User: The target is a dinitrogenase iron-molybdenum cofactor biosynthesis domain-containing protein from Methanobacteriaceae.

Target sequence: MKIAVASSDQINTDHFGRARGFAIYQWNGDEVEFIEYMENNINPEEKHQWQEGLNILGDCEVIIASQAGMKAKYGIKKANLKLVEDEGTIEEVLERFIKHEKFMSKL

Starting nanobody, numbered sequentially along the chain: QVQLQESGGGLVQPGGSLRLSCAASGSDFSKYAMGWYRQPPGKQREWVATITTFGGPIYADSVKGRFAISRDNAKNTVYLQMNDLKPEDTAVYYCNARRSREDSWGQGTQVTVSS

Co-folded model of the target and the binder:
């Protein structure tokens, strides 16, 4: 399972449409491995197109962001990707996500 | 690594249609996000459309509503149906396969939209 975490400082989650990039993780069911940080190449002074941010995540299954706009939520659903809105450090949100996924696999 | 080969380019009049194909070989096609990019004459390569590993399409605003991306995992092929073509769609179209740190490109196919 490949997980993208929207983050501008590589420490905290950020807004999907405004994040400077995405921290990419691989989860094998036991451990999570950092793969890379992918820059979003946004201009904060321009009306940014969330489609370009989503384009670079085409092989991810899950996106974690502190929040996302309505059009981005719809676009993520249309892309058949999962959005998890959670705020905190990357470590905290990954831990919560993995704990939840492990619990759900037992149902 | 995946090897990519585009086909289906050509000369078409404004308002016409073309269907591009990209055949992939050499790996797990279903694990790749597949995309189309284009390079207009004298310009930088620009993103056109992506289809996710889970089959969801994503489009650039300039082509939304006119182009449709699809994939056939049984044939290891991604398609770009291009409708209502305009002169500004003239470019070399490149197929892209992306998986984590892997980023593979085809050689391109020319699309020319002219009277």
């Amino acid at each position: 399972m490949k997980i993208a975490v929207a983050s501008s400082d590589q420490i905290n989650t950020d807004h999907f449409g405004r994040a400077r990039g995405f921290a990419i993780y691989q989860w094998n069911g036991d451990e999570v491995e950092f793969i890379e940080y992918m820059e979003n190449n946004i201009n904060p002074e321009e009306k940014h197109q969330w489609q370009e941010g989503l384009n670079i995540l085409g092989d991810c299954e899950v996106i974690i962001a502190s929040q996302a706009g309505m059009k981005a939520k719809y676009g993520i659903k249309k892309a058949n990707l999962k959005l998890v809105e959670d705020e905190g450090t990357i470590e905290e949100v990954l831990e919560r996500f993995i704990k939840h996924e492990k619990f759900m696999s037992k149902l | 690594q995946v090897q990519l080969q585009e086909s289906g380019g050509g000369l078409v009049q404004p308002g016409g249609s073309l269907r591009l194909s990209c055949a992939a070989s050499g790996s797990d096609f279903s694990k790749y996000a597949m995309g189309w990019y284009r390079q207009p004459p004298g310009k930088q390569r620009e993103w056109v459309a992506t289809i996710t590993t889970f089959g969801g399409p994503i489009y650039a605003d300039s082509v939304k509503g006119r182009f449709a991306i699809s994939r056939d995992n049984a044939k290891n092929t991604v398609y770009l149906q291009m409708n209502d073509l305009k002169p500004e769609d003239t470019a070399v179209y490149y197929c892209n396969a992306r998986r984590s740190r892997e980023d593979s490109w085809g050689q391109g196919t020319q699309v020319t939209v002219s009277s």

All structures and outcomes here are computed predictions, unverified by measurement.

In the first trial, is the binder replacement Thr50→Ala/Phe54→Tyr predicted to help or hurt?

Model: It is predicted to hurt, so the starting design remains the parent. In the binder's CDR2 loop, Thr50 hydrogen-bonds to target Asn55, whereas alanine has no hydroxyl and only rests against it. Tyr54 keeps phenylalanine's packing against target Glu61 and its backbone bond to target Asn80, and adds a hydrogen bond to Glu61. The lost bond may matter more than the new one.

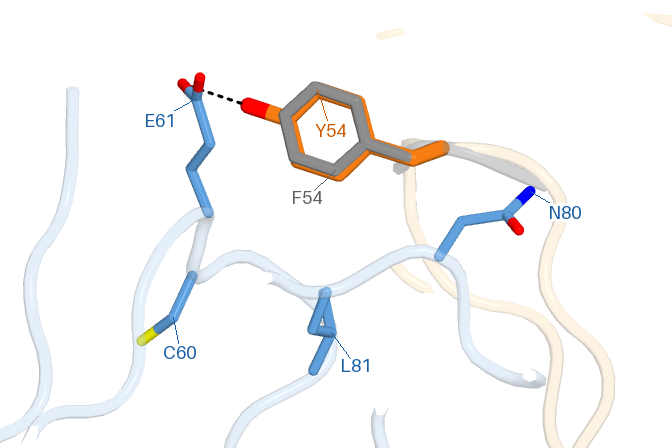
Phe54→Tyr, with the old side chain gray, the new one orange, and target residues including Glu61 and Asn80 blue. In every panel, a dashed line is a polar contact in that particular model; some don't hold up in repeat predictions, and the text doesn't count them.

User: What is the expected affinity change for Thr52→Gly/Gly56→Gln?

Model: A large decrease. In CDR2, Thr52 lies against target Gly58 and Ala79 and hydrogen-bonds to the Ala79 backbone, while Gly56 grazes target Lys78, Ala79 and Asn80. The variant has no reliable pose. Removing the threonine side chain and crowding position 56 could both contribute.

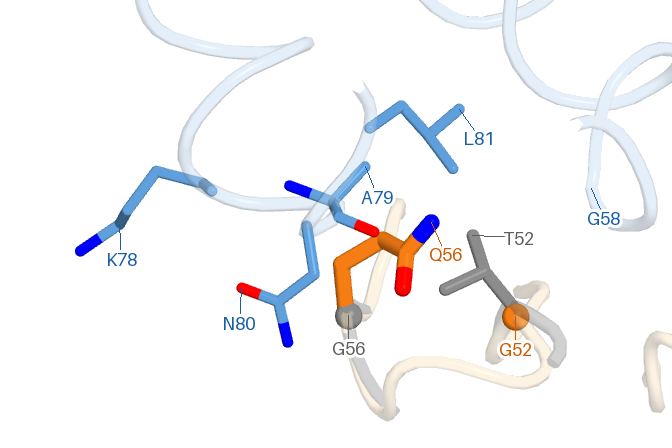
Thr52→Gly/Gly56→Gln laid onto the parent's pose, near target Gly58, Lys78 and Ala79.

User: How does Thr53→Ser/Phe54→Ser alter the modelled recognition of the target?

Model: Predicted recognition improves, and this becomes the parent. In CDR2, Ser53 keeps the backbone-to-backbone bond with target Gly58 and trades packing against target Asp59 for another hydrogen bond to the Gly58 backbone. Ser54 gives up the ring's contact with target Glu61 and settles against target Asn80, keeping its backbone bond there. Binder framework residue Asp61 also gains a hydrogen bond to target His48. Smaller side chains may let the loop seat better, though neither replacement is tested alone.

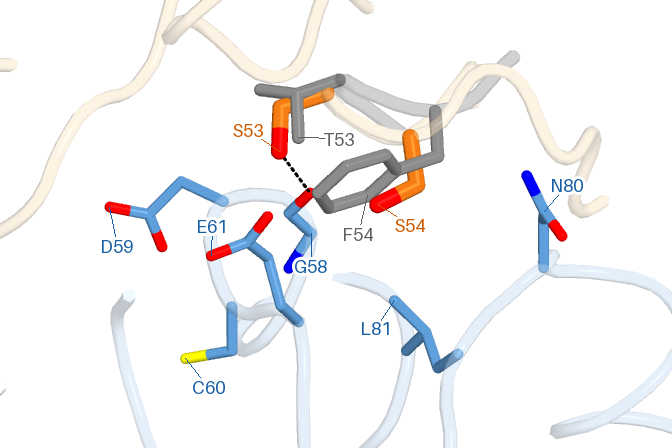
Thr53→Ser/Phe54→Ser beside target Gly58, Asp59, Glu61 and Asn80.

User: Label Thr52→Ile/Ser54→Gln as a predicted gain, loss or neutral for binding.

Model: A large predicted loss, with no dependable placement on the target. Isoleucine is bulkier than Thr52 and has no hydroxyl to offer the backbone of target Ala79. Glutamine puts a longer side chain beside target Asn80. Either could unsettle CDR2.

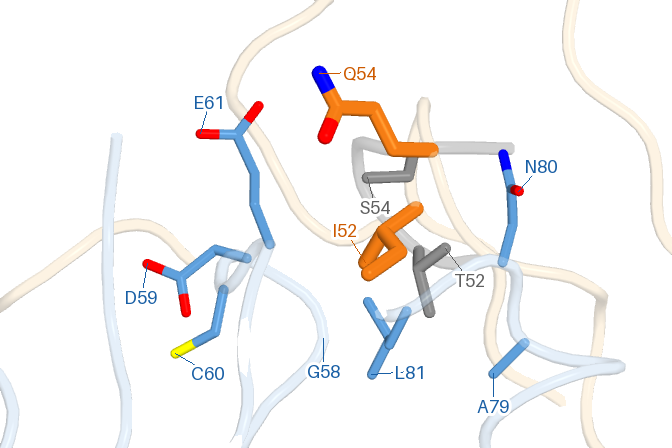
Thr52→Ile/Ser54→Gln superimposed on the parent's pose, near target Gly58, Ala79 and Asn80.

User: Is Ser54→Arg/Ile58→Arg computed to be affinity-enhancing, affinity-reducing or affinity-neutral?

Model: Strongly affinity-reducing, by prediction. Ile58 in CDR2 covers target Leu54 and Ala79, a nonpolar patch that probably suits a charged arginine poorly. The other arginine replaces a compact serine against target Asn80. The pose is too uncertain to show what either does.

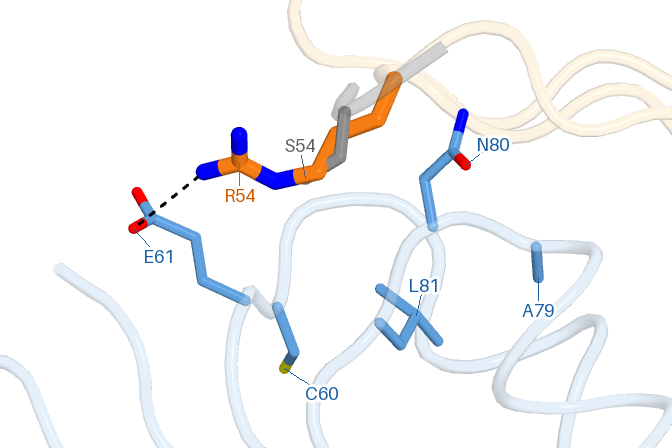
Ser54→Arg with target Glu61, Ala79 and Asn80.

User: Would ordering Thr50→His/Arg98→Ala be expected to give me a better binder than I have now?

Model: No, a far worse one is predicted, and its pose is unresolved. Histidine puts a ring where the small Thr50 bonds to target Asn55. Alanine removes the light contact that Arg98, in CDR3, makes with target Asn55, Ile56 and Asp59. Disturbing the contacts around Asn55 is a plausible cause.

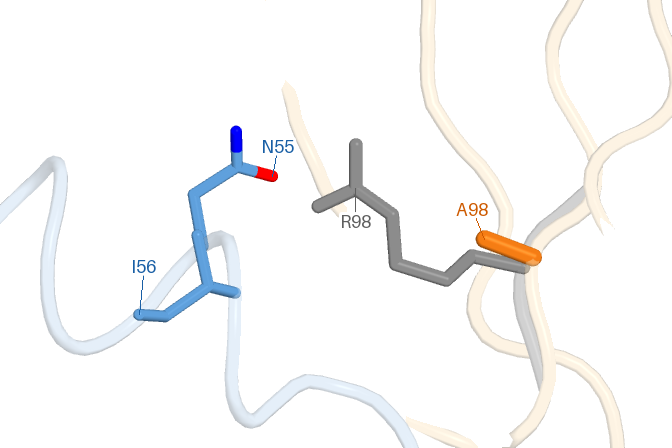
Arg98→Ala laid onto the parent's pose, beside target Asn55 and Ile56.

User: Does Ala33→Val/Thr50→Ile help or hurt in the predictions?

Model: It hurts predicted binding badly, leaving no convincing complex. Ala33 in CDR1 sits against target Gly58, where a branched valine may not fit. Isoleucine keeps the branching of Thr50 but lacks a hydroxyl for target Asn55. Alanine, histidine and isoleucine at position 50 all appear in poorer designs, although always with a second replacement.

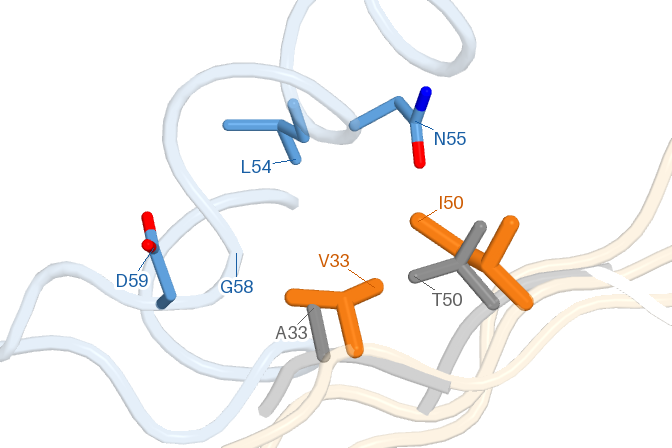
Ala33→Val/Thr50→Ile near target Asn55 and Gly58.

User: What affinity change is expected for Arg98→His/Arg101→Lys?

Model: A decrease. In CDR3, His98 replaces arginine's faint contacts with a hydrogen bond to the backbone of target Ile56. Lys101 keeps the packing and backbone bond with target Glu36 but loses Arg101's salt bridge to it. Lysine has the same charge with less reach and no broad guanidinium group, and that loss may outweigh the new bond.

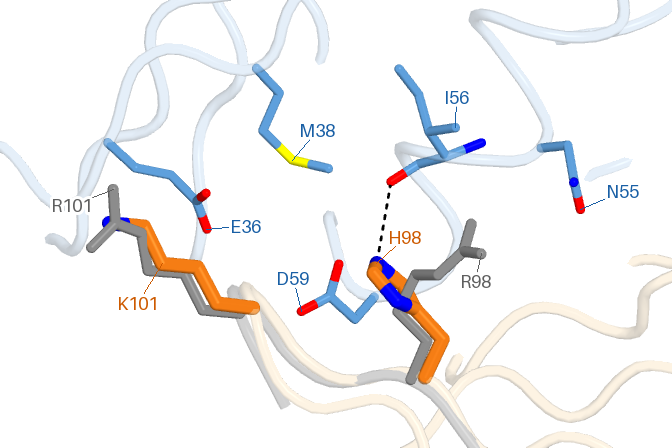
Arg98→His/Arg101→Lys with target Glu36, Ile56 and Asp59.

User: How is Ala33→Gly/Thr52→Ser predicted to alter the way the binder recognises the target?

Model: Predicted recognition worsens sharply, and no trustworthy pose emerges. Each replacement removes a methyl group from a residue that touches target Gly58. Serine retains a hydroxyl that could bond to target Ala79, which suggests that close packing or loop stiffness matters here too.

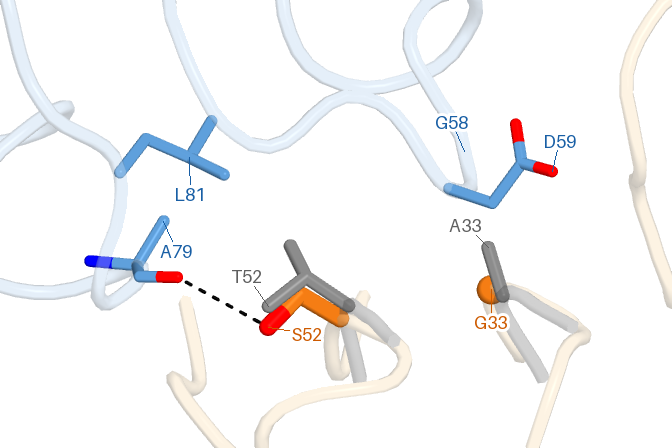
Ala33→Gly/Thr52→Ser beside target Gly58 and Ala79.

User: Is Ser53→Ala/Arg99→Tyr a gain, a loss or neutral for modelled binding?

Model: A modelled gain, making it the new parent. Ala53 loses serine's extra hydrogen bond but keeps the backbone pairing with target Gly58. In CDR3, Arg99 holds a positive charge close to target Lys2, while the neutral tyrosine lightly brushes target Lys2, Gln26 and Asp59. Relief of that repulsion is a reasonable explanation, though alanine may contribute.

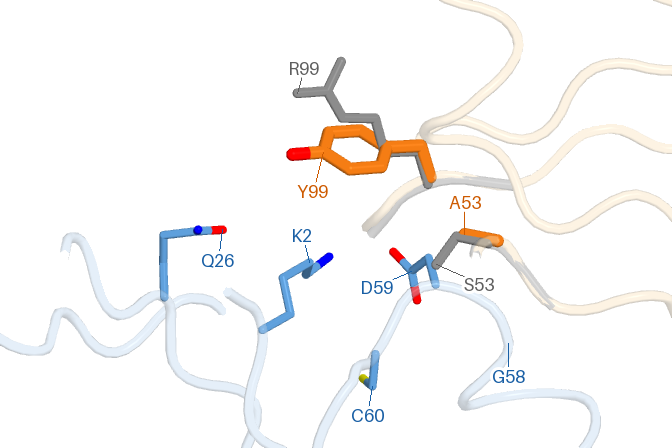
Ser53→Ala/Arg99→Tyr with target Lys2, Gln26, Gly58 and Asp59.

User: Categorise the prediction for Ser54→Leu/Gly56→Asn: affinity-enhancing, affinity-reducing or affinity-neutral.

Model: It is predicted to be strongly affinity-reducing. Both replacements add bulk by the target's Asn80 loop, where binder Ser54 bonds through its backbone and Gly56 makes only glancing contact. Crowding is possible, but the variant cannot be placed well enough to tell.

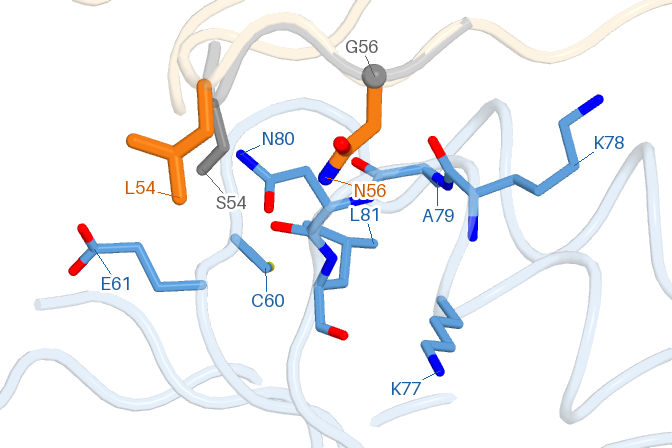
Ser54→Leu/Gly56→Asn overlaid on the parent's pose, near target Glu61, Lys78 and Asn80.

User: Should I expect a better binder if I order Pro57→Glu/Tyr99→Asn?

Model: No, expect a much worse one, with no settled pose. Pro57 in CDR2 only skims target Lys78 and Ala79, and Tyr99 only skims the area around target Lys2, so these contacts hardly explain so large a drop. Proline's rigidity or tyrosine's broad ring may be missed.

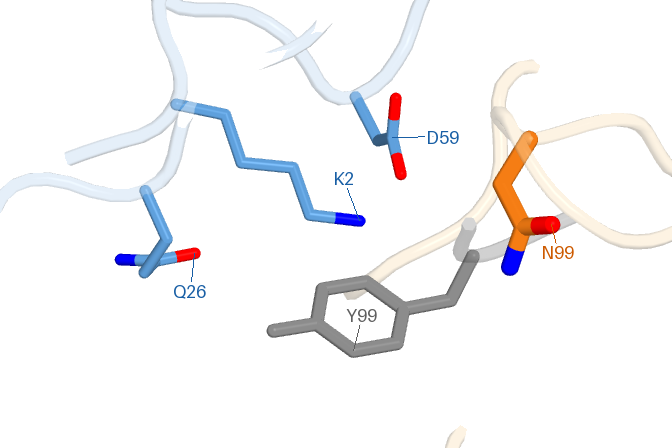
Tyr99→Asn beside target Lys2, Gln26 and Asp59.

User: Is Ser54→Gln/Gly56→Thr likely to help or hurt?

Model: It is predicted to hurt greatly, and the binding arrangement becomes uncertain. Glutamine lengthens the side chain next to target Asn80, and threonine adds a branched one by target Lys78 and Ala79. As in the earlier trials replacing Gly56, the loop may need glycine's small size or backbone freedom.

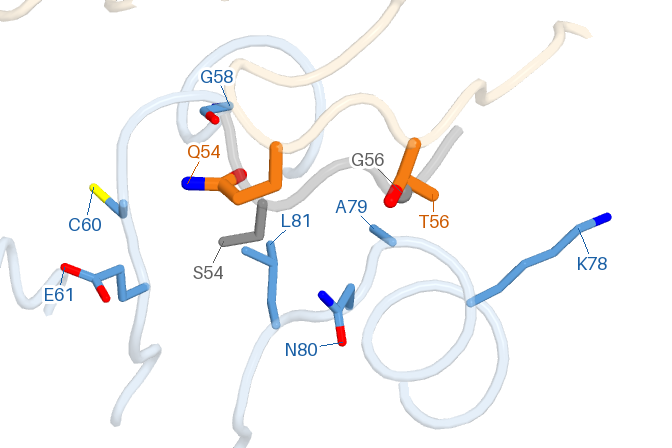
Ser54→Gln/Gly56→Thr near target Lys78, Ala79 and Asn80.

User: What is the expected affinity change for Pro57→Glu/Arg98→Tyr?

Model: A decrease. Glu57 gains a backbone-to-backbone bond with target Lys78, and Tyr98 bonds to the backbone of target Ile56 while leaning on Ile56 and Asp59. Binder Ile58 and Arg101 also pick up contacts with target Lys78 and Met38, respectively. However, framework residues Tyr37 and Trp47 lose their hydrogen bonds to target Asn55, and binder Thr52 loses touch with target Leu81. The bonds to Asn55 seem to be worth more than the additions.

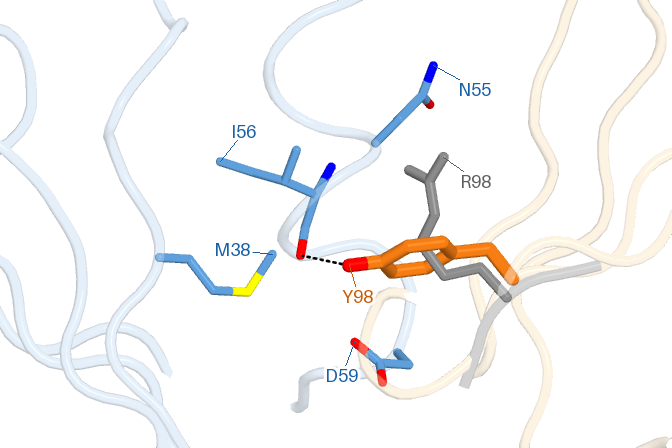
Arg98→Tyr with target Met38, Asn55, Ile56 and Asp59.

User: How does Ser54→Leu/Tyr59→Phe alter computed recognition?

Model: Computed recognition improves, and both replacements pass into the parent. Binder Leu54 keeps the backbone bond and packing with target Asn80 and also reaches target Glu61, perhaps against the nonpolar part of its side chain. Phe59, at the end of CDR2, grazes target Gln51 just as tyrosine does, and binder Thr52 loses its contact with target Leu81. The contacts point to leucine without isolating it. Its acceptance here also makes Gly56→Asn the likelier problem in their earlier pairing.

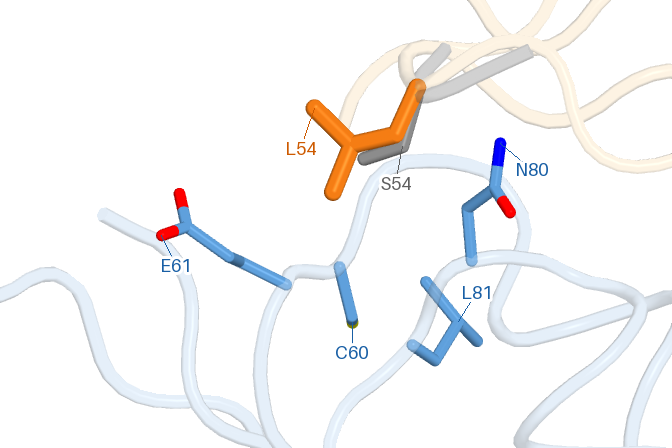
Ser54→Leu beside target Glu61, Asn80 and Leu81.

User: Label Gly56→Ser/Arg98→Tyr as gain, loss or neutral for predicted binding.

Model: A large predicted loss, without a credible pose. Both positions touch the target only lightly in the parent, Gly56 near target Ala79 and Arg98 near target Ile56. Tyr98 still allows a pose when paired with Glu57, so even a small serine may be too much at position 56.

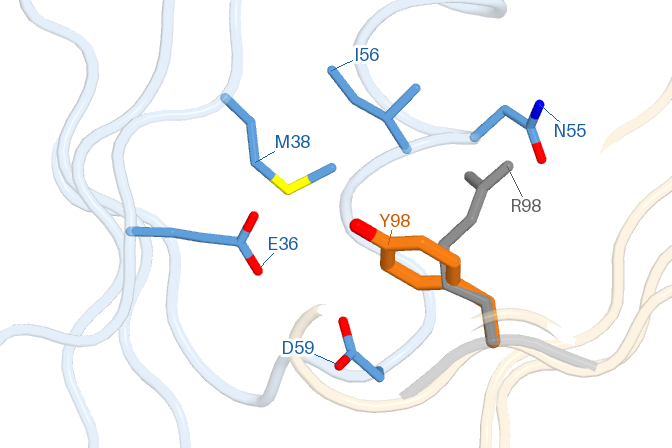
Arg98→Tyr laid onto the parent's pose, near target Asn55, Ile56 and Asp59.

User: Is Ala53→Gly/Arg98→Tyr predicted to be affinity-enhancing, affinity-reducing or affinity-neutral?

Model: Strongly affinity-reducing in the prediction, so the parent stays. No firm pose is available to explain it. Glycine may loosen the backbone that pairs with target Gly58, while Tyr98, which appears only in poorer designs, may disturb the region around target Asn55.

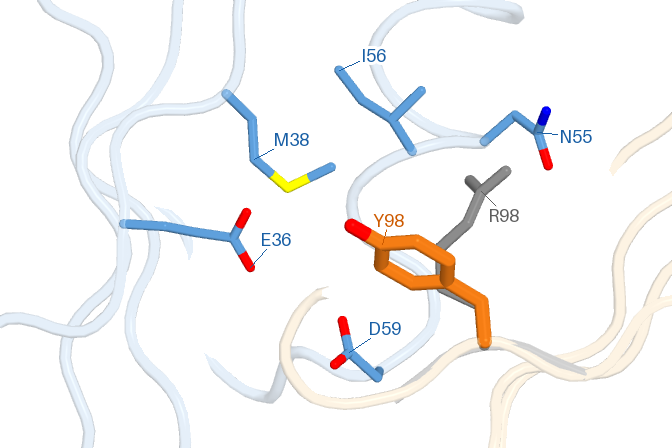
Arg98→Tyr superimposed on the parent's pose, with target Glu36, Asn55 and Ile56.

User: Which design is best overall?

Model: The best carries Thr53→Ala/Phe54→Leu/Tyr59→Phe/Arg99→Tyr relative to the start. It is predicted to be far better than the starting nanobody, and its interface is modelled with confidence.

Final sequence: QVQLQESGGGLVQPGGSLRLSCAASGSDFSKYAMGWYRQPPGKQREWVATITALGGPIFADSVKGRFAISRDNAKNTVYLQMNDLKPEDTAVYYCNARYSREDSWGQGTQVTVSS

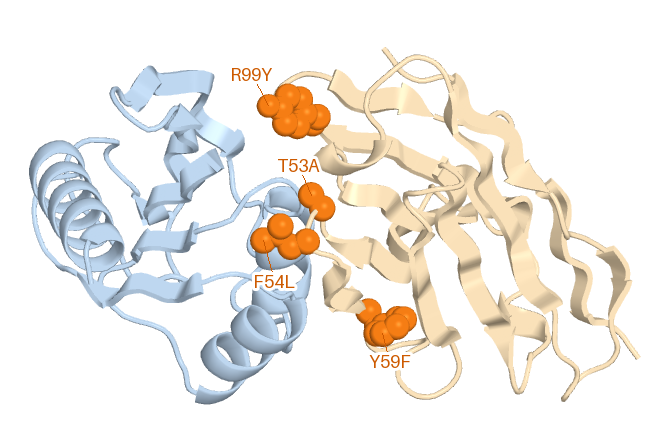
The final complex, with the target pale blue, the binder pale orange and the side chains that differ from the start as orange spheres.

User: What does this target want from a binder?

Model: The predictions favor hydrogen bonds to target Asn55 from binder Tyr37, Trp47 and Thr50, along with a close fit of Ala33 against target Gly58 and of Thr52 against target Gly58 and Ala79. Binder positions 53 and 54 bond through their backbones to target Gly58 and Asn80. Alanine or serine suits position 53, and leucine or serine suits 54, with alanine and leucine in the best design. Nonpolar Ile58 covers target Leu54 and Ala79, and binder Asp61 bonds to target His48.

In CDR3, they favor a neutral aromatic at 99 against target Lys2 and Asp59, Ser100 bonding to those same residues, and arginine at 101 beside target Glu36.

They disfavor resizing binder residues 33 and 52, replacing Thr50, adding a side chain at Gly56, placing positive charge at 58 or 99, and gaining contacts at the expense of the bonds to target Asn55. Because every trial pairs two replacements, these preferences for single positions remain inferences.